Target, phosphocarrier protein HPr from a Clostridia bacterium: MIIRQLKIVNEAGLHARPAAMFVNLASKFKSSILVEKGDDVYNAKSLISILSSKIVKGDIINLIIEGEDEELAEKALTSLIENML

Starting antibody Fv (chains H: and L:, each numbered sequentially; residues without a prefix are the target's): VH: QVQLVQSGGEVKKPGASVKVSCKASGYTFTKYSISWVRQAPGQGLEWMGWIQPLLGKTNYEQKFQGRVTMTTDTSTGTAYMELRSLTSDDTAVYYCARRIVVKLISGHWEQKYVWGQGTTVTVSS VL: DIQLTQSPDSLAVSLGERATINCKSSQSLLRSSDQKNVLAWYQQKPGQPPKLLIYWGSNRASGVPDRFSGSGSGTDFTLTISSLQAEDVAVYYCQQLYSYPLTFGGGTKVDIK

All structures and outcomes here are computed, and none comes from experiment.

## Round 1: H:Leu54 and H:Leu55

In CDR-H2, H: leucine 54 goes to methionine and H: leucine 55 to asparagine. H:Leu54 grazes the target's Leu34, Val41, Tyr42 and Asn43, while H:Leu55 rests on Ser32, Leu34 and Asn43. The predicted verdict is a large loss, so the start remains the reference. The variant cannot be placed reliably. Disturbed packing around Leu34 is plausible, but neither substitution can be singled out.

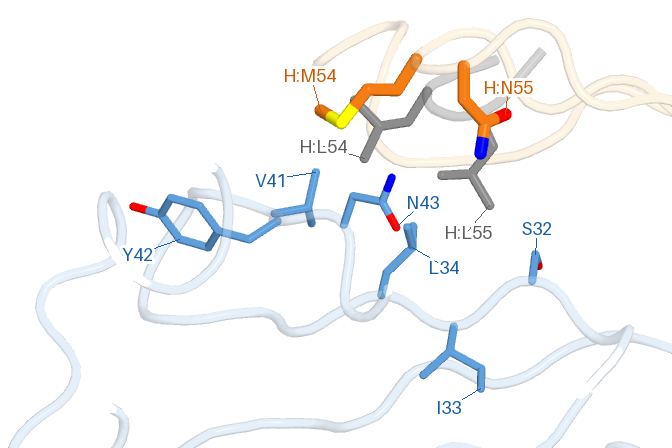
H: leucine 54 to methionine and H: leucine 55 to asparagine, overlaid on the earlier pose near Ser32, Leu34 and Asn43, with old side chains gray, new ones orange and target residues blue. Dashes in these pictures mark polar contacts in a single prediction; the text goes by what most predictions agree on, which may be fewer bonds.

## Round 2: H:Lys112

H: lysine 112 to leucine removes a CDR-H3 charge that has no lasting target contact. Predicted affinity is far lower than the reference's. No trustworthy pose emerges, and the contacts offer no explanation.

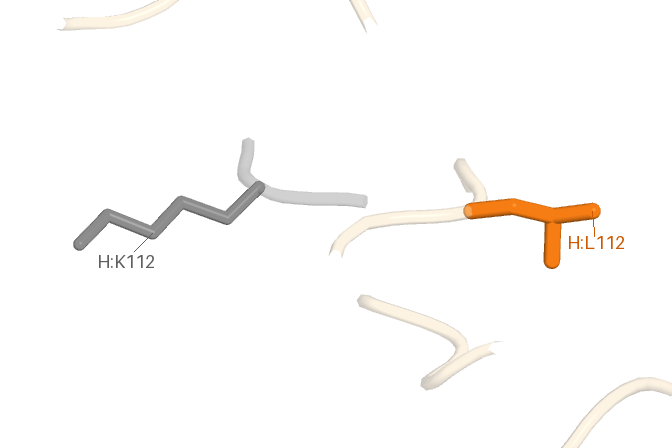
H: lysine 112 to leucine, overlaid on the earlier pose, with no target residue near enough to draw.

## Round 3: L:Arg31 and L:Ser32

CDR-L1 takes L: arginine 31 to tryptophan and L: serine 32 to asparagine. The arginine hydrogen-bonds to the Met1 backbone, lies against Ile2 and Glu71, and forms a salt bridge with Glu70. The serine hydrogen-bonds to Glu71. Together, the substitutions undermine the modelled interaction. The pose is uncertain, but tryptophan cannot form a salt bridge, which may matter beside this acidic helix.

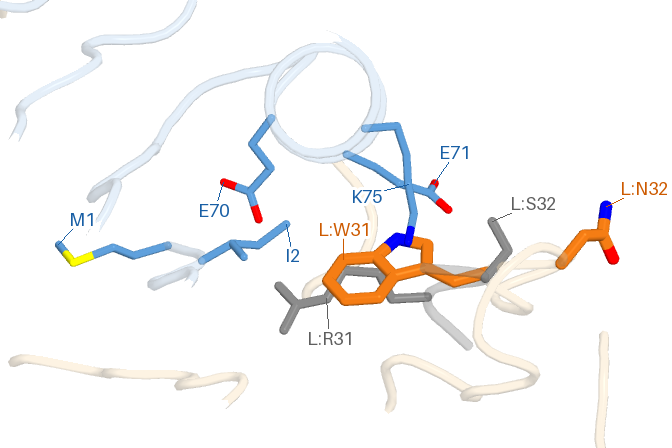
L: arginine 31 to tryptophan and L: serine 32 to asparagine, with Met1, Ile2, Glu70 and Glu71.

## Round 4: H:Val101

H: valine 101 to aspartate replaces a CDR-H3 side chain that sits against Met1 and Ile3. The verdict is a predicted gain, and this variant becomes the reference.

The aspartate only brushes Met1, but H:Val102 now meets Ile3, and H:Lys103 lies against Ile2 and forms a backbone-to-backbone hydrogen bond with Met1. H:Lys103 gives up its bond to Gln5, H:Arg99 leaves Met1, and H:Lys31 leaves Val41. The benefit probably comes from the loop resettling along the target's first strand.

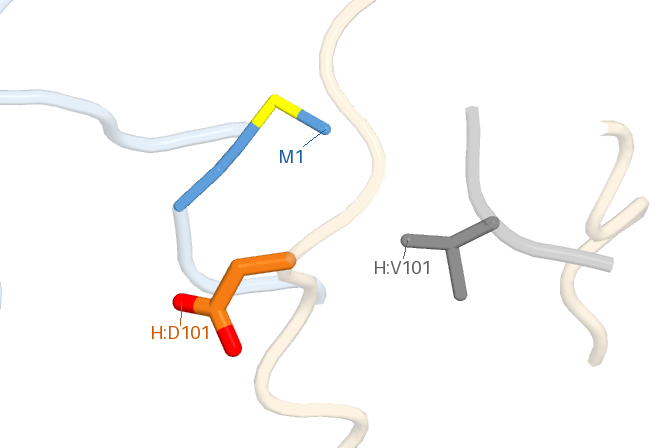
H: valine 101 to aspartate beside Met1, with the old binder overlaid on the new pose.

## Round 5: H:Thr28

H: threonine 28 to serine trims a CDR-H1 residue that skims Asp39 and Val41. Predicted affinity is similar, and the reference stays. The serine holds no contact. Elsewhere, L:Ser32 gains hydrogen bonds to Glu71 while H:Arg99 loses its salt bridge to Glu66, among other shifts that may cancel out.

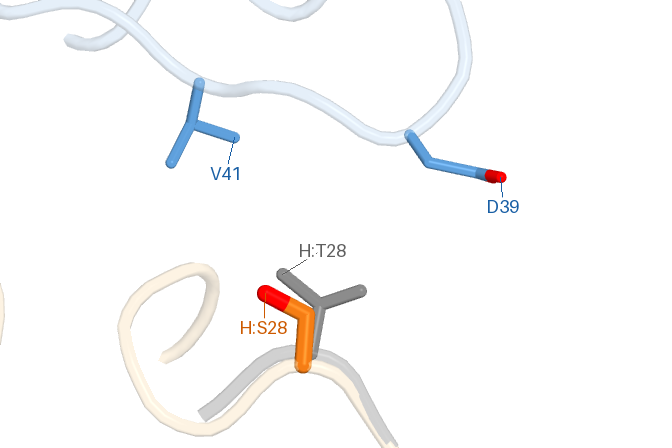
H: threonine 28 to serine, with Asp39 and Val41.

## Round 6: H:Lys57 and L:Ser33

This round pairs H: lysine 57 to histidine with L: serine 33 to arginine. The lysine hydrogen-bonds to the Lys30 backbone but sits near the like-charged Lys45. The serine nestles against Glu71 and hydrogen-bonds to it. With both substitutions, the predicted interaction weakens.

The histidine bonds to the target's Ser32 instead, and the arginine hardly reaches Glu71 and Glu74. CDR-H3 also loses contacts with Ile2 and Gln5. Opposite charge alone may not replace a short, well-placed hydrogen bond, though either substitution could be responsible.

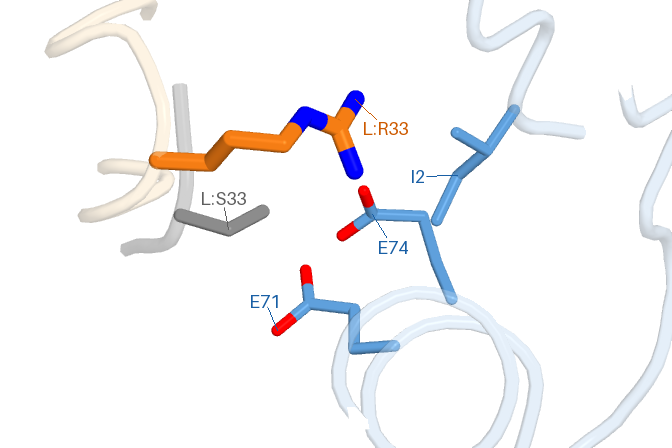
L: serine 33 to arginine, with Ile2, Glu71 and Glu74.

## Round 7: H:Leu54 and H:Ile105

H: leucine 54 to proline comes with H: isoleucine 105 to methionine. In the reference, the leucine covers Val41, Tyr42 and Asn43. The isoleucine touches Ile2, Arg4 and Glu74 and pairs its backbone with Ile3. The computed verdict is a loss.

The pose moves, leaving the proline on Leu34 and the methionine on Gln5 and Leu6, and the H:Arg99 salt bridge to Glu66 breaks. Both variants lacking H:Leu54 fare worse, which suggests that its shape suits this surface, although each carries a second substitution.

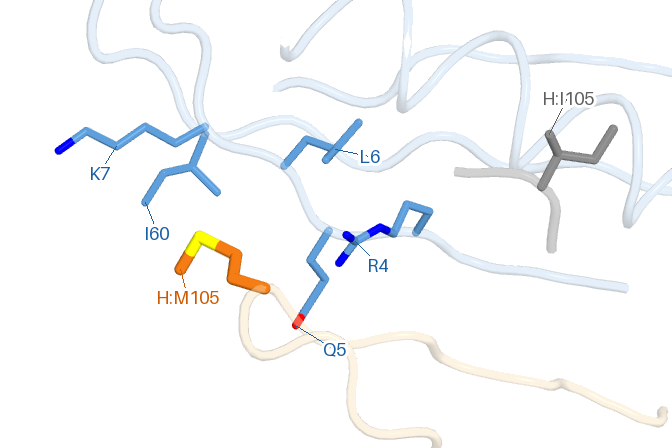
H: isoleucine 105 to methionine near Arg4, Gln5 and Leu6, with the old binder overlaid on the new pose.

## Round 8: H:Leu55 and H:Lys57

The substitutions are H: leucine 55 to aspartate and H: lysine 57 to asparagine. The leucine lies on Ser32, Leu34 and Asn43, and the lysine bonds to the Lys30 backbone near Lys45. Predicted affinity is far higher, making this the new reference.

Both new side chains hydrogen-bond to the target's Ser32, and the asparagine keeps the Lys30 bond without a positive charge beside Lys45. The pose shifts, bringing H:Gln52 against Ser32 at the expense of the H:Arg99 salt bridge and some CDR-H3 contacts. Short polar residues and less positive charge probably suit this lysine-flanked patch. The credit belongs to the pair, since other polar replacements here accompanied losses in rounds 1 and 6.

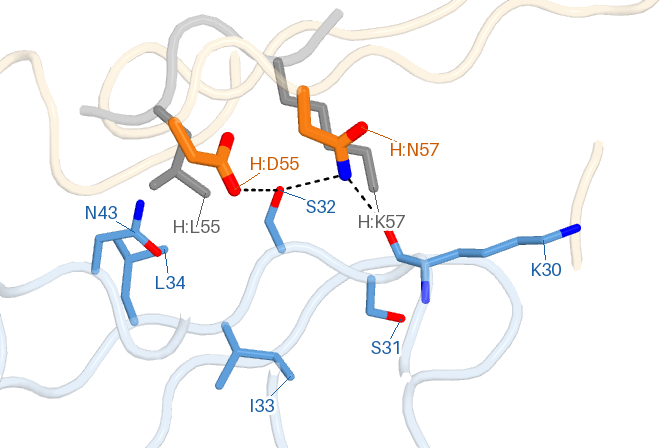
H: leucine 55 to aspartate and H: lysine 57 to asparagine, with Lys30, Ser32, Leu34 and Asn43.

## Round 9: H:Gln111

H: glutamine 111 to phenylalanine alters a CDR-H3 residue with no persistent target contact. The substitution leaves the modelled interaction undisturbed and is not kept. The ring finds no partner either, which likely explains the indifference.

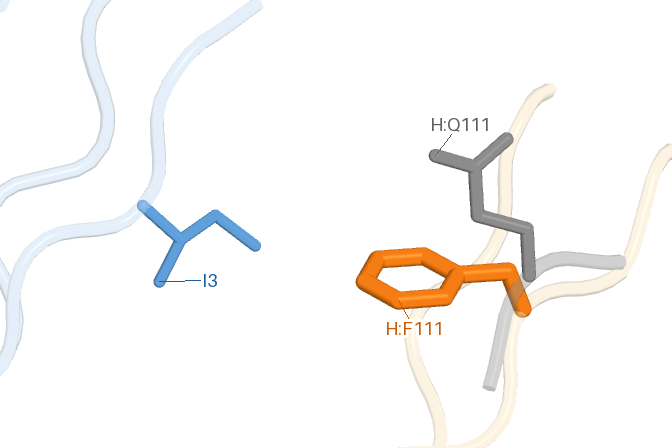
H: glutamine 111 to phenylalanine, with Ile3.

## Round 10: H:Asp55 and L:Ser32

H: aspartate 55 to leucine is combined with L: serine 32 to tyrosine. The aspartate hydrogen-bonds to the target's Ser32, and the serine to Glu71. The predicted verdict is a large loss.

The leucine regains its old packing and the H:Arg99 salt bridge returns, but in the shifted pose H:Asn57 loses its Lys30 bond and H:Gln52 leaves Ser32. The tyrosine holds no contact. Two polar anchors go at once, and the restored contacts apparently cannot compensate.

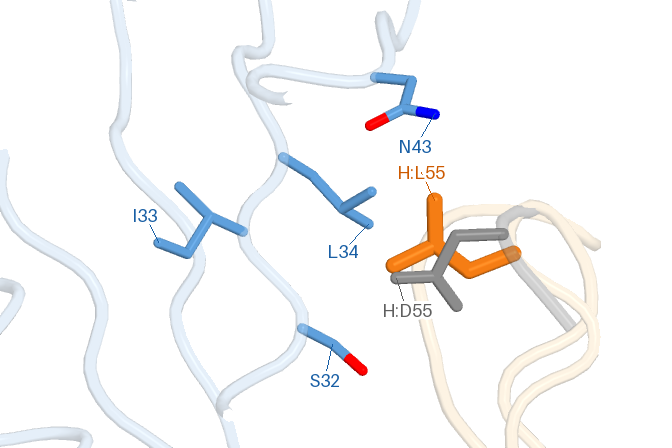
H: aspartate 55 to leucine, with Ser32, Leu34 and Asn43.

## Round 11: H:Tyr113 and L:Ser99

H: tyrosine 113 to valine and L: serine 99 to glycine shrink one residue in each CDR3, neither in regular contact with the target. Predicted affinity is higher, and both pass into the reference. The new residues also stay off the target, so contacts do not explain the gain. An indirect effect on loop shape is possible.

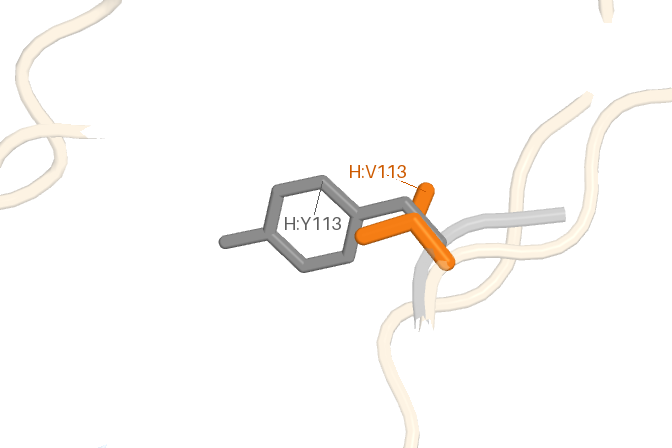
H: tyrosine 113 to valine, with no target residue near enough to draw.

## Round 12: H:Val102

H: valine 102 to proline changes a residue that now has no stable target contact. The predicted interaction is essentially unaffected, and the reference stands. The proline meets Ile3, but H:Asp101 loses its contact there and H:Lys103 its bond to Gln5, apparently an even trade.

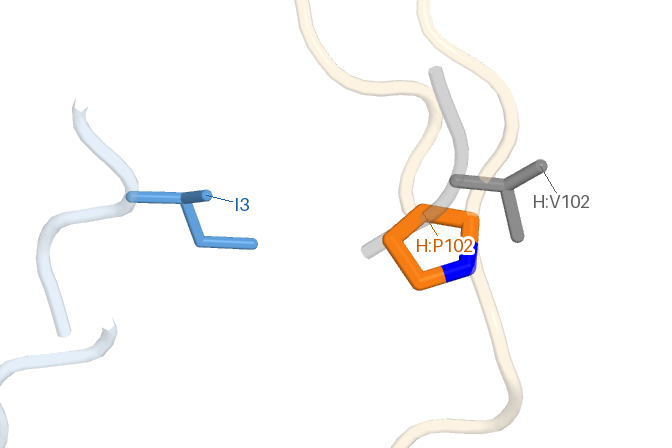
H: valine 102 to proline, with Ile3.

## Round 13: H:Ser33 and L:Ser32

This variant has H: serine 33 to aspartate and L: serine 32 to aspartate. H:Ser33 hydrogen-bonds to Glu66, while L:Ser32 only skims Glu71 in this reference. The computed verdict is a large loss. Each aspartate lands beside the corresponding glutamate. L:Asp32 bonds to Glu71 through its backbone, but repulsion at one or both sites probably outweighs that.

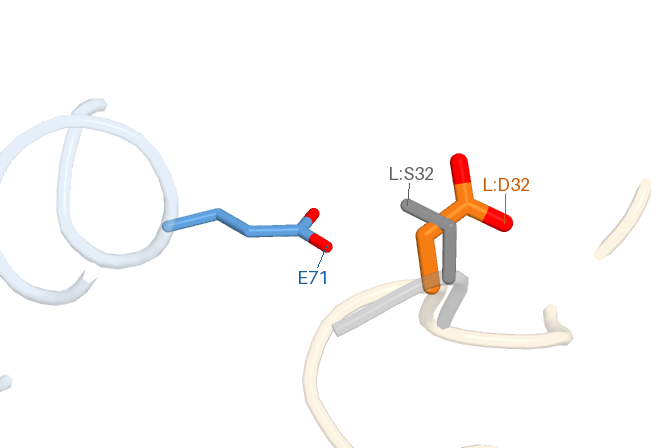
L: serine 32 to aspartate, with Glu71.

## Round 14: H:Ile105 and H:Gln111

H: isoleucine 105 to proline joins H: glutamine 111 to phenylalanine. Neither old residue engages the target in the current reference. Predicted affinity is similar, and neither substitution is kept. Both new residues remain unengaged, and a new hydrogen bond from L:Tyr98 to Glu71 brings no evident benefit.

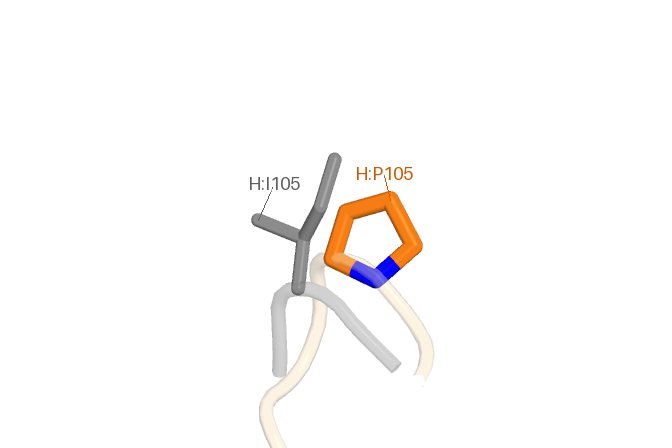
H: isoleucine 105 to proline, with no target residue near enough to draw.

## Round 15: H:Gln111 and H:Lys112

H: glutamine 111 to phenylalanine is tried with H: lysine 112 to leucine, both at positions without lasting contacts. The pair leaves the modelled interaction about as it was and is not adopted. Neither new residue engages the target. The same leucine gave a large predicted loss in round 2, so its effect seems to depend on the surrounding sequence.

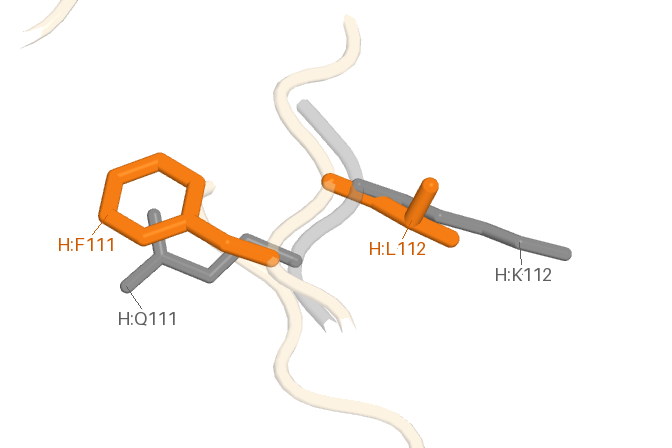
H: glutamine 111 to phenylalanine and H: lysine 112 to leucine, with no target residue near enough to draw.

## Round 16: H:Ile105 and H:Glu110

H: isoleucine 105 to proline and H: glutamate 110 to valine replace two residues that have no hold on the target. The predicted verdict is neutral, and the reference stays. The replacements make no steady contacts either, so these positions seem tolerant.

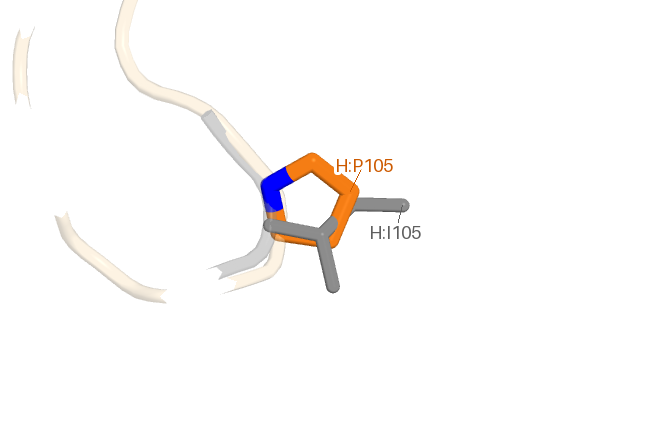
H: isoleucine 105 to proline, shown without target residues because none is close.

## Round 17: H:Ile105

H: isoleucine 105 to proline is tested alone, with the isoleucine still free of regular contacts. Predicted affinity is similar, and the reference is unchanged. The proline is likewise unengaged, consistent with rounds 14 and 16.

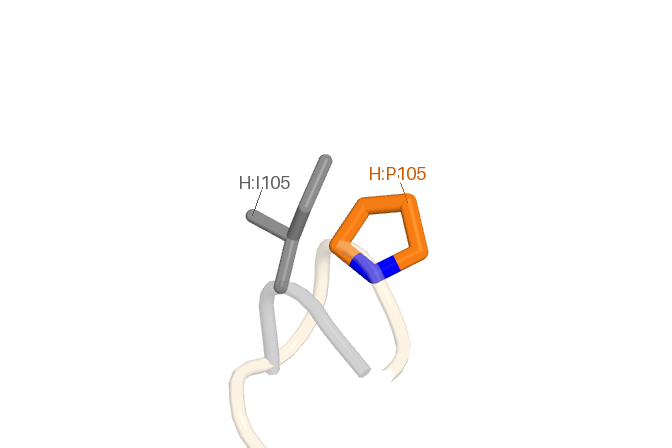
H: isoleucine 105 to proline, again with no target residue close enough to show.

## What the predictions favor

The best design is the round 11 reference, predicted to bind far better than the start, with a confidently modelled interface. It carries H:Asp55, H:Asn57, H:Asp101, H:Val113 and L:Gly99.

Final sequence: VH: QVQLVQSGGEVKKPGASVKVSCKASGYTFTKYSISWVRQAPGQGLEWMGWIQPLDGNTNYEQKFQGRVTMTTDTSTGTAYMELRSLTSDDTAVYYCARRIDVKLISGHWEQKVVWGQGTTVTVSS VL: DIQLTQSPDSLAVSLGERATINCKSSQSLLRSSDQKNVLAWYQQKPGQPPKLLIYWGSNRASGVPDRFSGSGSGTDFTLTISSLQAEDVAVYYCQQLYGYPLTFGGGTKVDIK

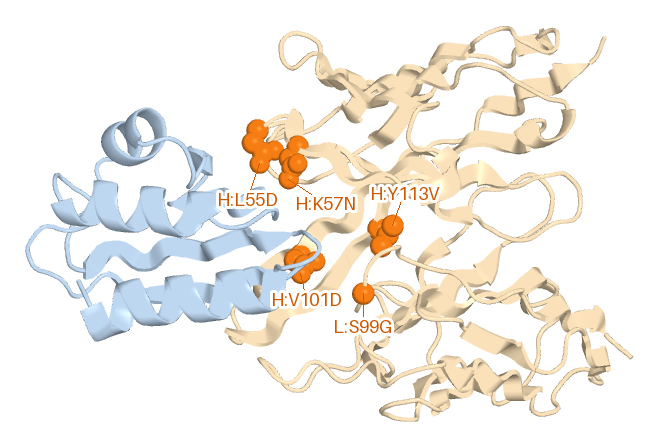
The final complex, with the target pale blue, the binder pale orange and the side chains that differ from the start as orange spheres.

The largest predicted gain comes from short polar side chains at H:55 and H:57, which bond to the target's Ser32 and Lys30 backbone. Beside them, the models favor keeping the nonpolar H:Leu54 over Leu34, Val41, Tyr42 and Asn43. Along the first strand, they favor aspartate over valine at H:101, with H:Asp101 and H:Trp109 against Ile3 and H:Lys103 bonded to Gln5.

The target's glutamates appear to want positive or neutral polar partners. H:Lys31 pairs with Glu36, L:Arg31 with Glu70, and H:Ser33 with Glu66, while small serines at L:32 and L:33 seem to suit Glu71. Smaller residues at H:113 and L:99 help as a pair for unclear reasons, and other CDR-H3 substitutions away from the target add little.

The predictions, many from paired substitutions, argue against acidic residues facing Glu66 or Glu71, bulky replacements in CDR-L1, and giving up the hydrogen bonds to the target's Ser32 for nonpolar packing.